# Fitting a nanobody to a helix and loop of TusA

The surface covered by this nanobody consisted of one face of a helix and the loop leading into it. Nonpolar side chains formed the middle of the patch, and positively charged ones stood at either side. It belonged to a sulfurtransferase TusA family protein from the TACK group.

Target sequence: MDIEKLDVRGKMCPLPVAFTKRKLDAMASGQLLEVTGEGELEFDNVQRWVKNQGHEVVEASRSGGEFKVLVKKR

Starting nanobody sequence: EVQLVESGGGLVQAGESLRLSCAASGSISGVEAMGWYRQPPGKQREGVAAILSDGEAFYAESVKGRFAISKANAKNTVYLQMNSLRPEDTAVYYCKVDTETPDYWGQGTQVTVSS

Modelled complex:
Amino acid sequence: MDIEKLDVRGKMCPLPVAFTKRKLDAMASGQLLEVTGEGELEFDNVQRWVKNQGHEVVEASRSGGEFKVLVKKR
Amino acid sequence: EVQLVESGGGLVQAGESLRLSCAASGSISGVEAMGWYRQPPGKQREGVAAILSDGEAFYAESVKGRFAISKANAKNTVYLQMNSLRPEDTAVYYCKVDTETPDYWGQGTQVTVSS
């Protein structure tokens, strides 16, 4: 299973959400997207937005100031 | 060499409005997003609003409903309408243009909101 990737490290709120939306809009239902970014606020915002749009957060983790959020497009 | 120039900052009283403008001195290729960031006194720079190339706008929670970002595509110009200003909005405001490489930053414009 191929996982689409998006790197938003170095991007501050609201761009991680903005770029995540743009990427998901170009994907088909059921595809997976791994979002890599930085910052606690950005981590929370991406997860919240994704859930509010009806996508699934399959996994979410933080390490060393970076985060990864695995999203399944609805 | 392209430079971003902010304008429209100043001193206002709480509850008033300001409109910031940011214009590029030349052409920028591959614009993905344009946005506004601010650095309050003694604090780290934080994001305020961004607008994507397709026109969709995104906001920080602290400014939703009060600030509006817009752009004029033909001139690579971005605006920030700031309504219902509060003393907490006092900061140096920077515009930023995001491309794949590089990102461009403005020099900043001071916004001061007195009570």
């Amino acid at each position: 299973m191929d996982i689409e990737k998006l790197d938003v490290r170095g991007k501050m709120c609201p761009l991680p959400v903005a770029f995540t939306k743009r990427k998901l809009d170009a994907m088909a239902s059921g595809q997976l997207l791994e979002v890599t970014g930085e910052g606690e606020l950005e981590f929370d915002n991406v997860q919240r937005w994704v859930k509010n749009q009806g996508h699934e957060v399959v996994e979410a983790s933080r390490s060393g100031g970076e985060f990864k959020v695995l999203v399944k497009k609805r | 060499e392209v430079q971003l120039v902010e304008s429209g900052g100043g001193l206002v009283q709480a509850g008033e409005s300001l409109r910031l403008s940011c214009a590029a001195s030349g052409s920028i290729s591959g614009v993905e997003a344009m946005g506004w960031y601010r650095q309050p006194p003694g604090k780290q720079r934080e994001g305020v609003a961004a607008i994507l190339s397709d026109g969709e706008a995104f906001y920080a929670e602290s400014v939703k409903g009060r600030f509006a970002i817009s752009k004029a595509n033909a001139k690579n110009t971005v605006y920030l309408q700031m309504n219902s200003l509060r003393p907490e909005d006092t900061a140096v405001y920077y515009c930023k243009v995001d491309t794949e490489t590089p990102d461009y930053w403005g020099q900043g414009t001071q916004v001061t909101v007195s009570s």

Residues are numbered sequentially along each chain, without an antibody numbering scheme. All structures and outcomes described here are predictions from a model, and none has been checked by experiment.

In the starting complex, the binder's CDR2 lay across the nonpolar middle. Its A50 touched the target's P14 and L15, its L52 met A18, F19 and R22, and its F58 rested against P14, V17, A18 and K21. Binder E56 formed a salt bridge with target K21. From CDR1, E32 and A33 contacted target F19, while framework residue Y37 covered target M12. In CDR3, D98 and D103 paired with target K11, which also lay close to the like charge of binder K96.

Each step altered the template, meaning the best design up to that point, and was judged against it.

## Step 1: A50S and L52F

The calculation favored this pair of CDR2 changes, A50S and L52F. Phenylalanine at 52 kept the leucine's contacts with the target's A18, F19 and R22 and also reached L15. Serine at 50 stayed against L15 but gave up P14. Elsewhere, binder E56 gained a salt bridge with target R22, and binder A33 lost touch with F19.

A broad aromatic ring plausibly covered the nonpolar helix face more fully than leucine had, although the two changes arrived together and neither can take the credit alone. This variant became the template.

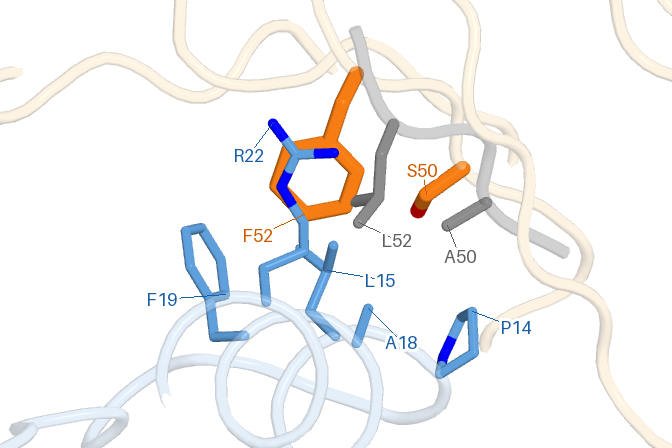
The changes L52F and A50S are shown beside target P14, L15, A18, F19 and R22, with old side chains in gray, new ones in orange and target residues in blue. Here and below, any dashes link polar atoms that lie close in one sampled model; the description keeps to bonds found in a majority of the models.

## Step 2: F52N and Y59F

Combining F52N with Y59F made binding much less likely, by the model. No reliable placement of the nanobody emerged. In the template, F52 had spanned the target's L15, A18, F19 and R22, whereas Y59, also in CDR2, only grazed P14. A small polar amide is a poor substitute for a ring on such a surface, which makes F52N the likelier cause, though the loss of the tyrosine hydroxyl was not assessed separately.

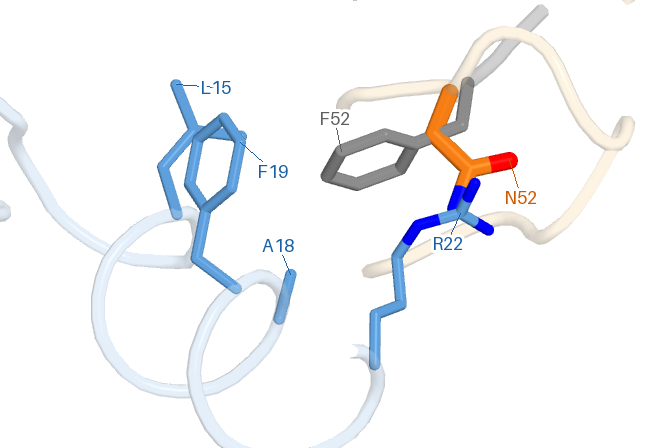
F52N is shown with target L15, A18, F19 and R22, the variant overlaid on the template's pose.

## Step 3: F52L and E56L

The changes F52L and E56L were strongly disfavored by the calculation. The complex could not be modelled with confidence. Leucine at 56 removed the carboxylate that had paired with the target's K21 and R22, while position 52 reverted to its original residue. Since the starting design had docked with L52, the lost charge was a reasonable suspect, perhaps compounded by the smaller side chain at 52.

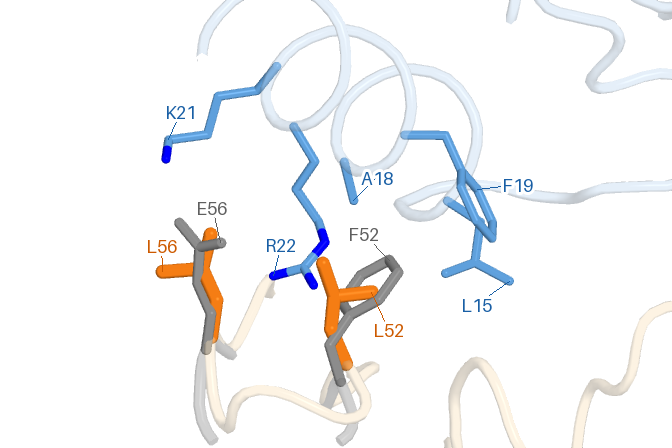
F52L and E56L are superimposed on the template's pose near target L15, A18, F19, K21 and R22.

## Step 4: S50V and Y59L

With S50V and Y59L, the model rated the nanobody far less likely to bind. Valine still touched target L15, as serine had, but leucine at 59 made no lasting contact. Binder F52 lost L15 and binder F58 lost P14, while a backbone hydrogen bond appeared between binder G47 and target C13. The changes seem to have disturbed the seating of the two neighboring rings, at a cost the new bond did not repay. Which change was responsible remained unclear.

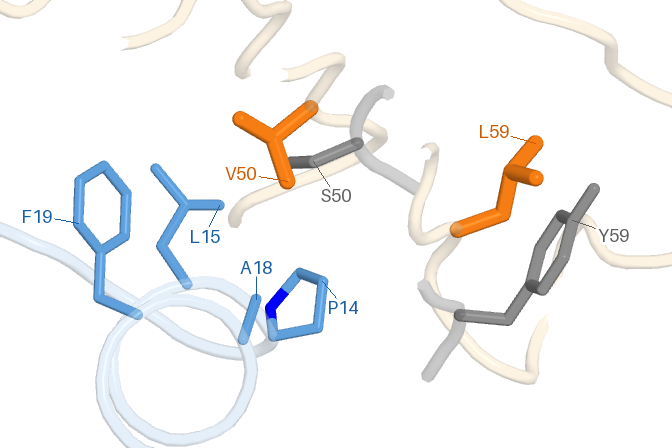
S50V and Y59L are shown with target P14, L15, A18 and F19.

## Step 5: F52Y

The single change F52Y was heavily disfavored by the calculation. The predicted complex lost its defined arrangement, although the only addition was a hydroxyl group. The template's ring sat among the target's L15, A18, F19 and R22, and the extra oxygen may have lacked room or a hydrogen-bonding partner there. Being aromatic was evidently not enough at this position.

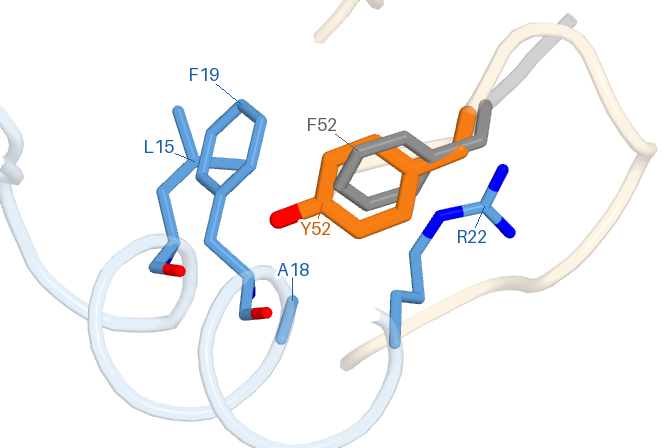
F52Y is laid onto the template's pose beside target L15, A18, F19 and R22.

## Step 6: D54W

Introducing D54W in CDR2 left the nanobody much less likely to bind, by the model. The template's aspartate had formed a salt bridge with target R22; with tryptophan, no dependable binding geometry was found. An indole can stack against arginine, but it cannot balance its charge. Either the missing ion pair or the added bulk could have accounted for the result.

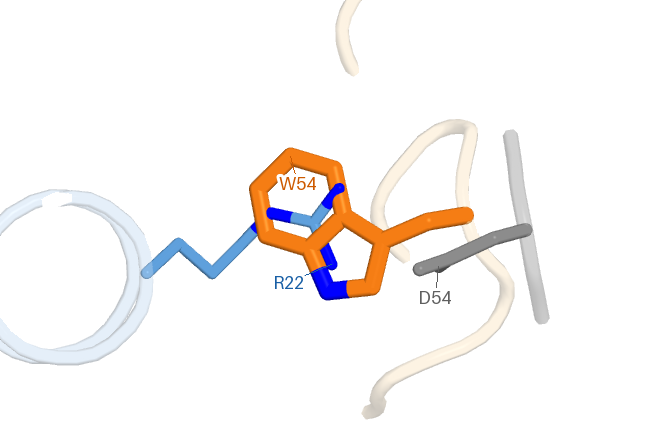
D54W and target R22 are shown with the variant placed on the template's pose.

## Step 7: S50F and K96I

The calculation neither favored nor disfavored S50F together with the CDR3 change K96I. Phenylalanine at 50 retained target L15 and added P14. Isoleucine at 96 made no steady contact, where lysine had brushed target G10. Binder Y37 gained a hydrogen bond to the backbone of M12 and a contact with L15, and binder D98 came against F19.

Position 50 could therefore hold a large ring, at least alongside I96, which argued against size alone as the trouble in step 4. The extra contacts brought no clear advantage, and the template was kept.

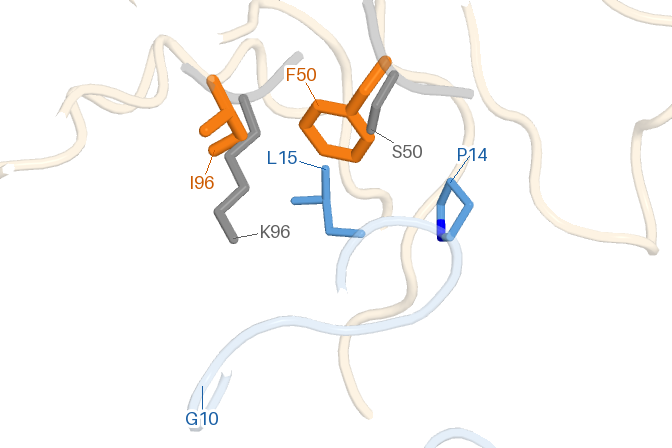
S50F and K96I are shown near target G10, P14 and L15.

## Step 8: F58Y

By the model, F58Y made binding far less likely. The template's F58 lay against the target's P14 and A18 and alongside K21 and R22, but the tyrosine variant had no convincing docked position. As at 52, one hydroxyl was enough to upset the prediction, suggesting a close fit with little allowance for a polar tip.

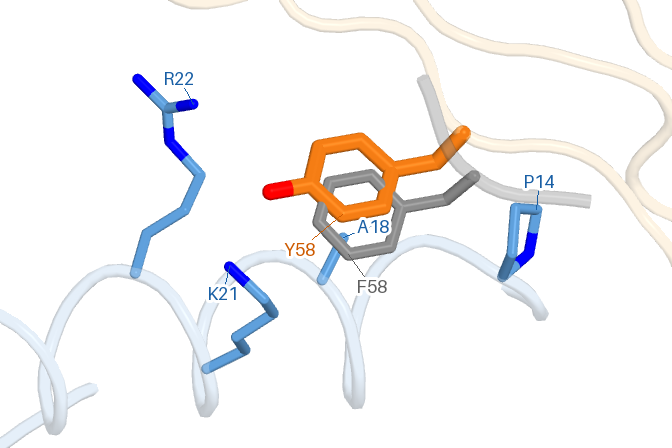
F58Y is shown with target P14, A18, K21 and R22.

## Step 9: D54Q and Y59F

The pair D54Q and Y59F was strongly disfavored by the calculation. The nanobody's position on the target became uncertain. Glutamine can form hydrogen bonds but lacks the charge with which D54 had engaged target R22. Together with step 6, this pointed to a need for the acid, although Y59F, at the fringe near target P14, may have contributed.

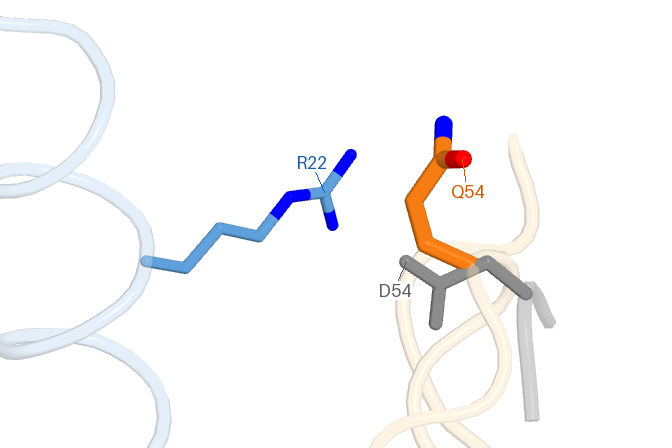
D54Q is shown beside target R22.

## Step 10: F52R

Changing F52 to arginine, F52R, made the nanobody less likely to bind, by the model. The binder shifted, and R52 touched target P14 in place of L15, A18, F19 and R22. Binder D54 and E56 lost their salt bridges to R22, and E56 also lost K21. In partial compensation, binder E32 paired with R22, and both E32 and A33 met L15. A positive side chain was probably unwelcome on a nonpolar patch next to the target's own arginine.

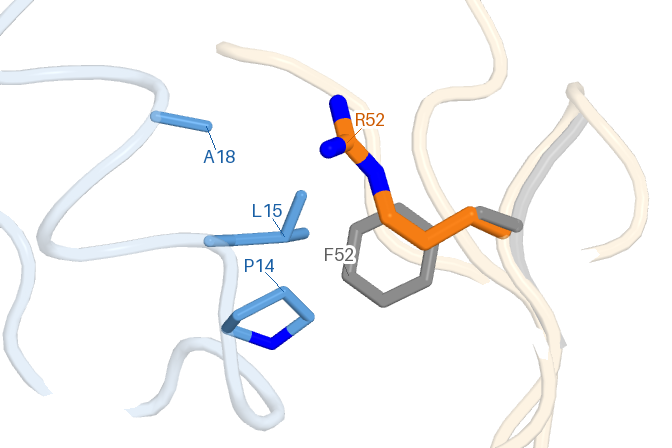
F52R is shown with target P14, L15 and A18, the template overlaid on the variant's pose.

## Step 11: D54G and D103L

The calculation weighed heavily against D54G combined with D103L. No well-defined complex resulted. These changes removed an acid from each side of the interface: D54 had paired with target R22, and D103 in CDR3 with target K11. Their effects could not be separated, but a poor result with glycine suggested that bulk was not the common problem among the replacements at 54.

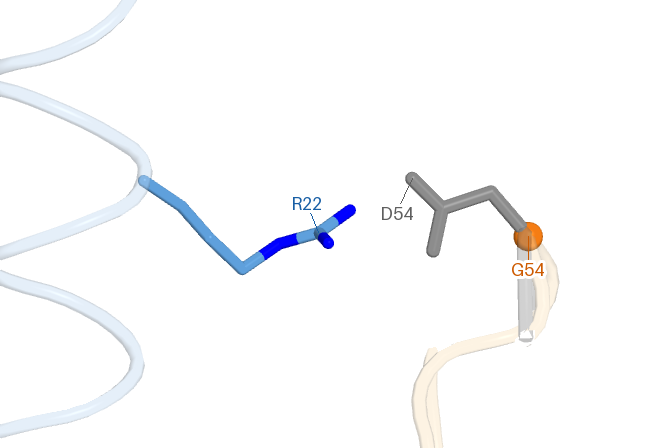
D54G is superimposed on the template's pose next to target R22.

## Step 12: F52I and F58D

A variant carrying F52I and F58D was far less likely to bind, by the model. It could not be placed reliably. Both rings that had covered the helix were gone, one replaced by a shorter, branched side chain and the other by an acid. Although the target's K21 and R22 were nearby, aspartate presumably made a poor cover for P14 and A18.

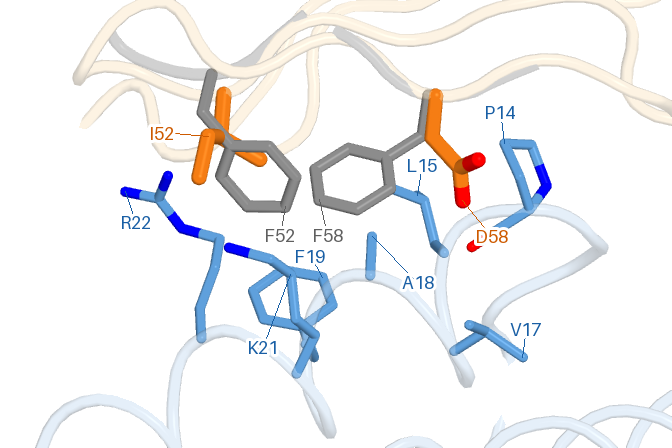
F58D and F52I are laid onto the template's pose along target P14, L15, V17, A18, F19, K21 and R22.

## Step 13: F58L

On its own, F58L was sharply disfavored by the calculation. Again the docking was indeterminate. Leucine preserved the nonpolar character of the position, so greasiness alone did not suffice. The flat shape and reach of phenylalanine were probably needed to extend from the target's P14 and A18 to K21 and R22.

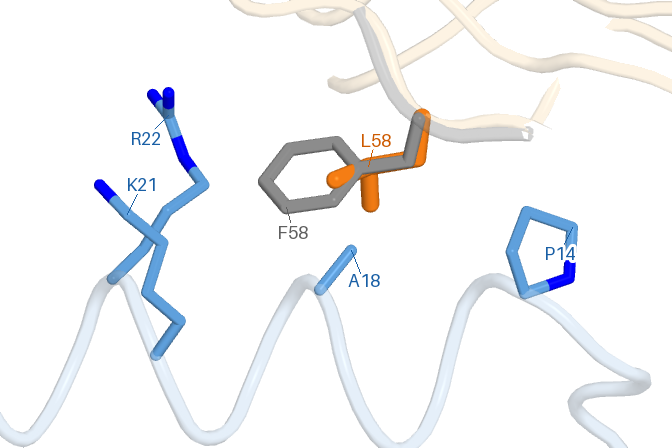
F58L is overlaid on the template's pose with target P14, A18, K21 and R22.

## Step 14: E56D and F58I

Binding became much less likely, by the model, with E56D and F58I. The prediction settled on no trustworthy arrangement. Aspartate kept the negative charge but shortened its reach toward the target's K21 and R22, while isoleucine removed the ring beside P14 and A18. Given the result with leucine, F58I might have been sufficient, so little could be learned about aspartate at 56.

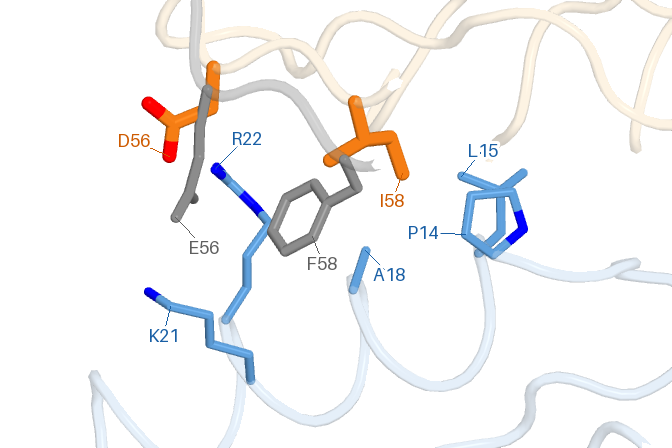
F58I and E56D are shown with target P14, L15, A18, K21 and R22.

## Step 15: S50K and F58Y

The calculation strongly disfavored S50K paired with F58Y. The variant had no reliable bound geometry. Lysine introduced a long, charged side chain where serine had touched target L15, an unpromising match in principle. However, F58Y had produced the same kind of result alone, leaving the effect of the lysine unknown.

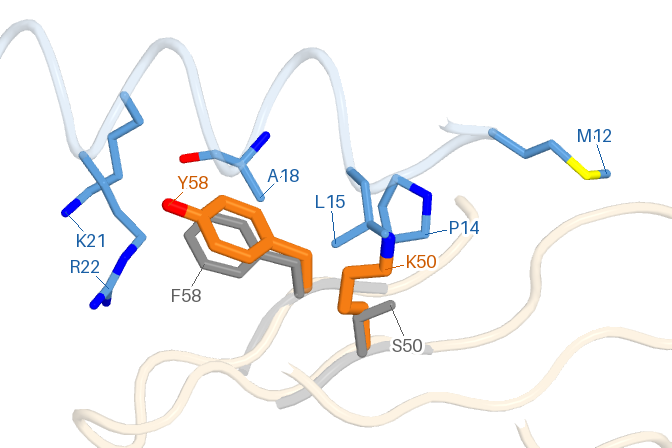
F58Y and S50K are placed on the template's pose near target M12, P14, L15, A18, K21 and R22.

## Step 16: F58R

The change F58R left the design far less likely to bind, by the model. A defined complex was no longer predicted. Arginine gave up the ring's nonpolar contact with target P14 and A18 and would have brought positive charge close to K21 and R22. Repulsion may thus have added to the poor fit inferred for other replacements here.

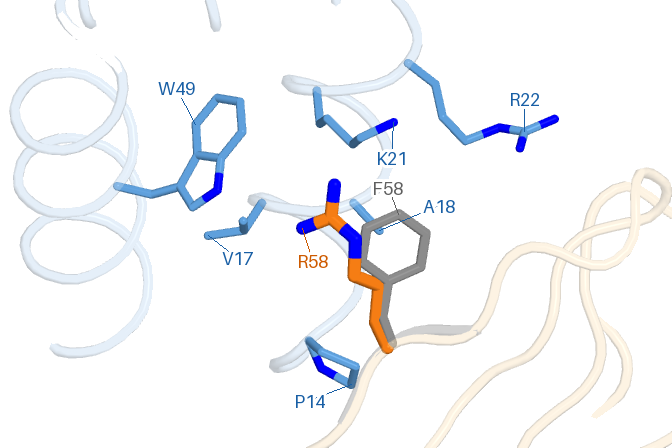
F58R is superimposed on the template's pose beside target P14, V17, A18, K21, R22 and W49.

## Step 17: E56Y

Tyrosine at 56, the change E56Y, was strongly disfavored by the calculation. The nanobody's placement became unreliable once the salt bridges to the target's K21 and R22 were no longer possible. This step isolated position 56 and supported the reading of step 3: a neutral side chain appeared unable to stand in for glutamate.

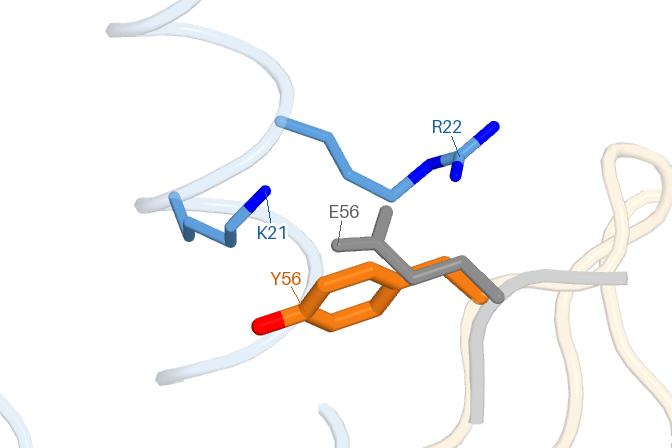
E56Y is laid onto the template's pose with target K21 and R22.

## Step 18: E32W

The CDR1 change E32W was strongly favored by the calculation. Glutamate had rested against target F19, yet the tryptophan only skimmed it. The binder shifted, bringing its V31 against F19 and R22 and returning A33 to F19, while E56 and F58 both let go of target K21.

The tryptophan's own contacts did not explain the gain. Removing a charge from beside F19, or reshaping CDR1, may have allowed the neighboring residues to settle onto the helix. This variant became the template.

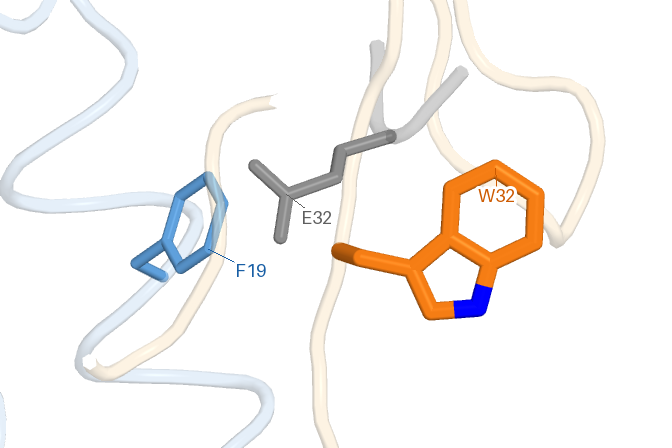
E32W is shown beside target F19.

## The resulting design

The best design overall came from step 18 and carried E32W, A50S and L52F. By the model, it was far more likely to bind than the starting nanobody, and its interface was predicted with confidence.

Final nanobody sequence: EVQLVESGGGLVQAGESLRLSCAASGSISGVWAMGWYRQPPGKQREGVASIFSDGEAFYAESVKGRFAISKANAKNTVYLQMNSLRPEDTAVYYCKVDTETPDYWGQGTQVTVSS

Besides the helix contacts, its CDR3 ran along the target's loop and adjoining strand. Binder K96 hydrogen-bonded to the backbone of G10, and the backbone of T99 bonded to K11. Binder E100 touched L6, formed a backbone hydrogen bond with D7 and made a salt bridge with K23.

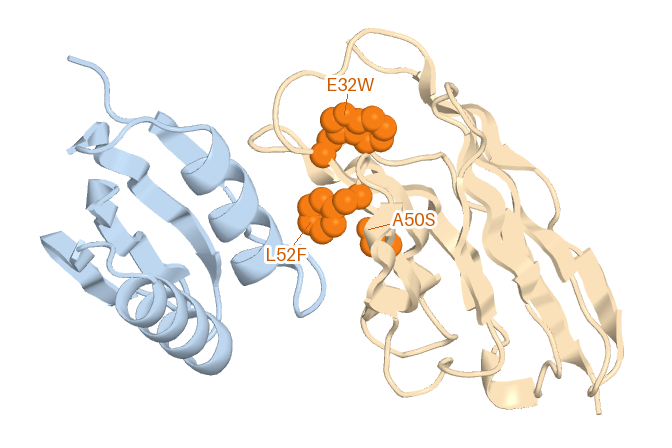
The whole final complex is shown with the target in pale blue, the binder in pale orange and the side chains that differ from the start as orange spheres.

## What this target asks of a binder

The predictions favored a nonpolar center flanked by acids. Phenylalanines at binder positions 52 and 58 carried the center, together covering the target's P14, L15, A18 and F19. Binder D54 and E56 paired with target R22, while D98 and D103 paired with K11 and E100 with K23, although these CDR3 acids were never changed individually. Framework Y37 held the loop at K11 and M12.

In CDR1, the calculation preferred tryptophan to glutamate at 32, with the small nonpolar V31 and A33 lying against target F19. Position 50, next to target L15, accommodated serine or, together with I96, phenylalanine.

The predictions argued against replacing either central phenylalanine, even with tyrosine, against placing arginine at those positions, and against removing the negative charge at 54 or 56. Changes at 59 appeared only in disfavored pairs, so they warranted caution despite that residue's slight contact with the target.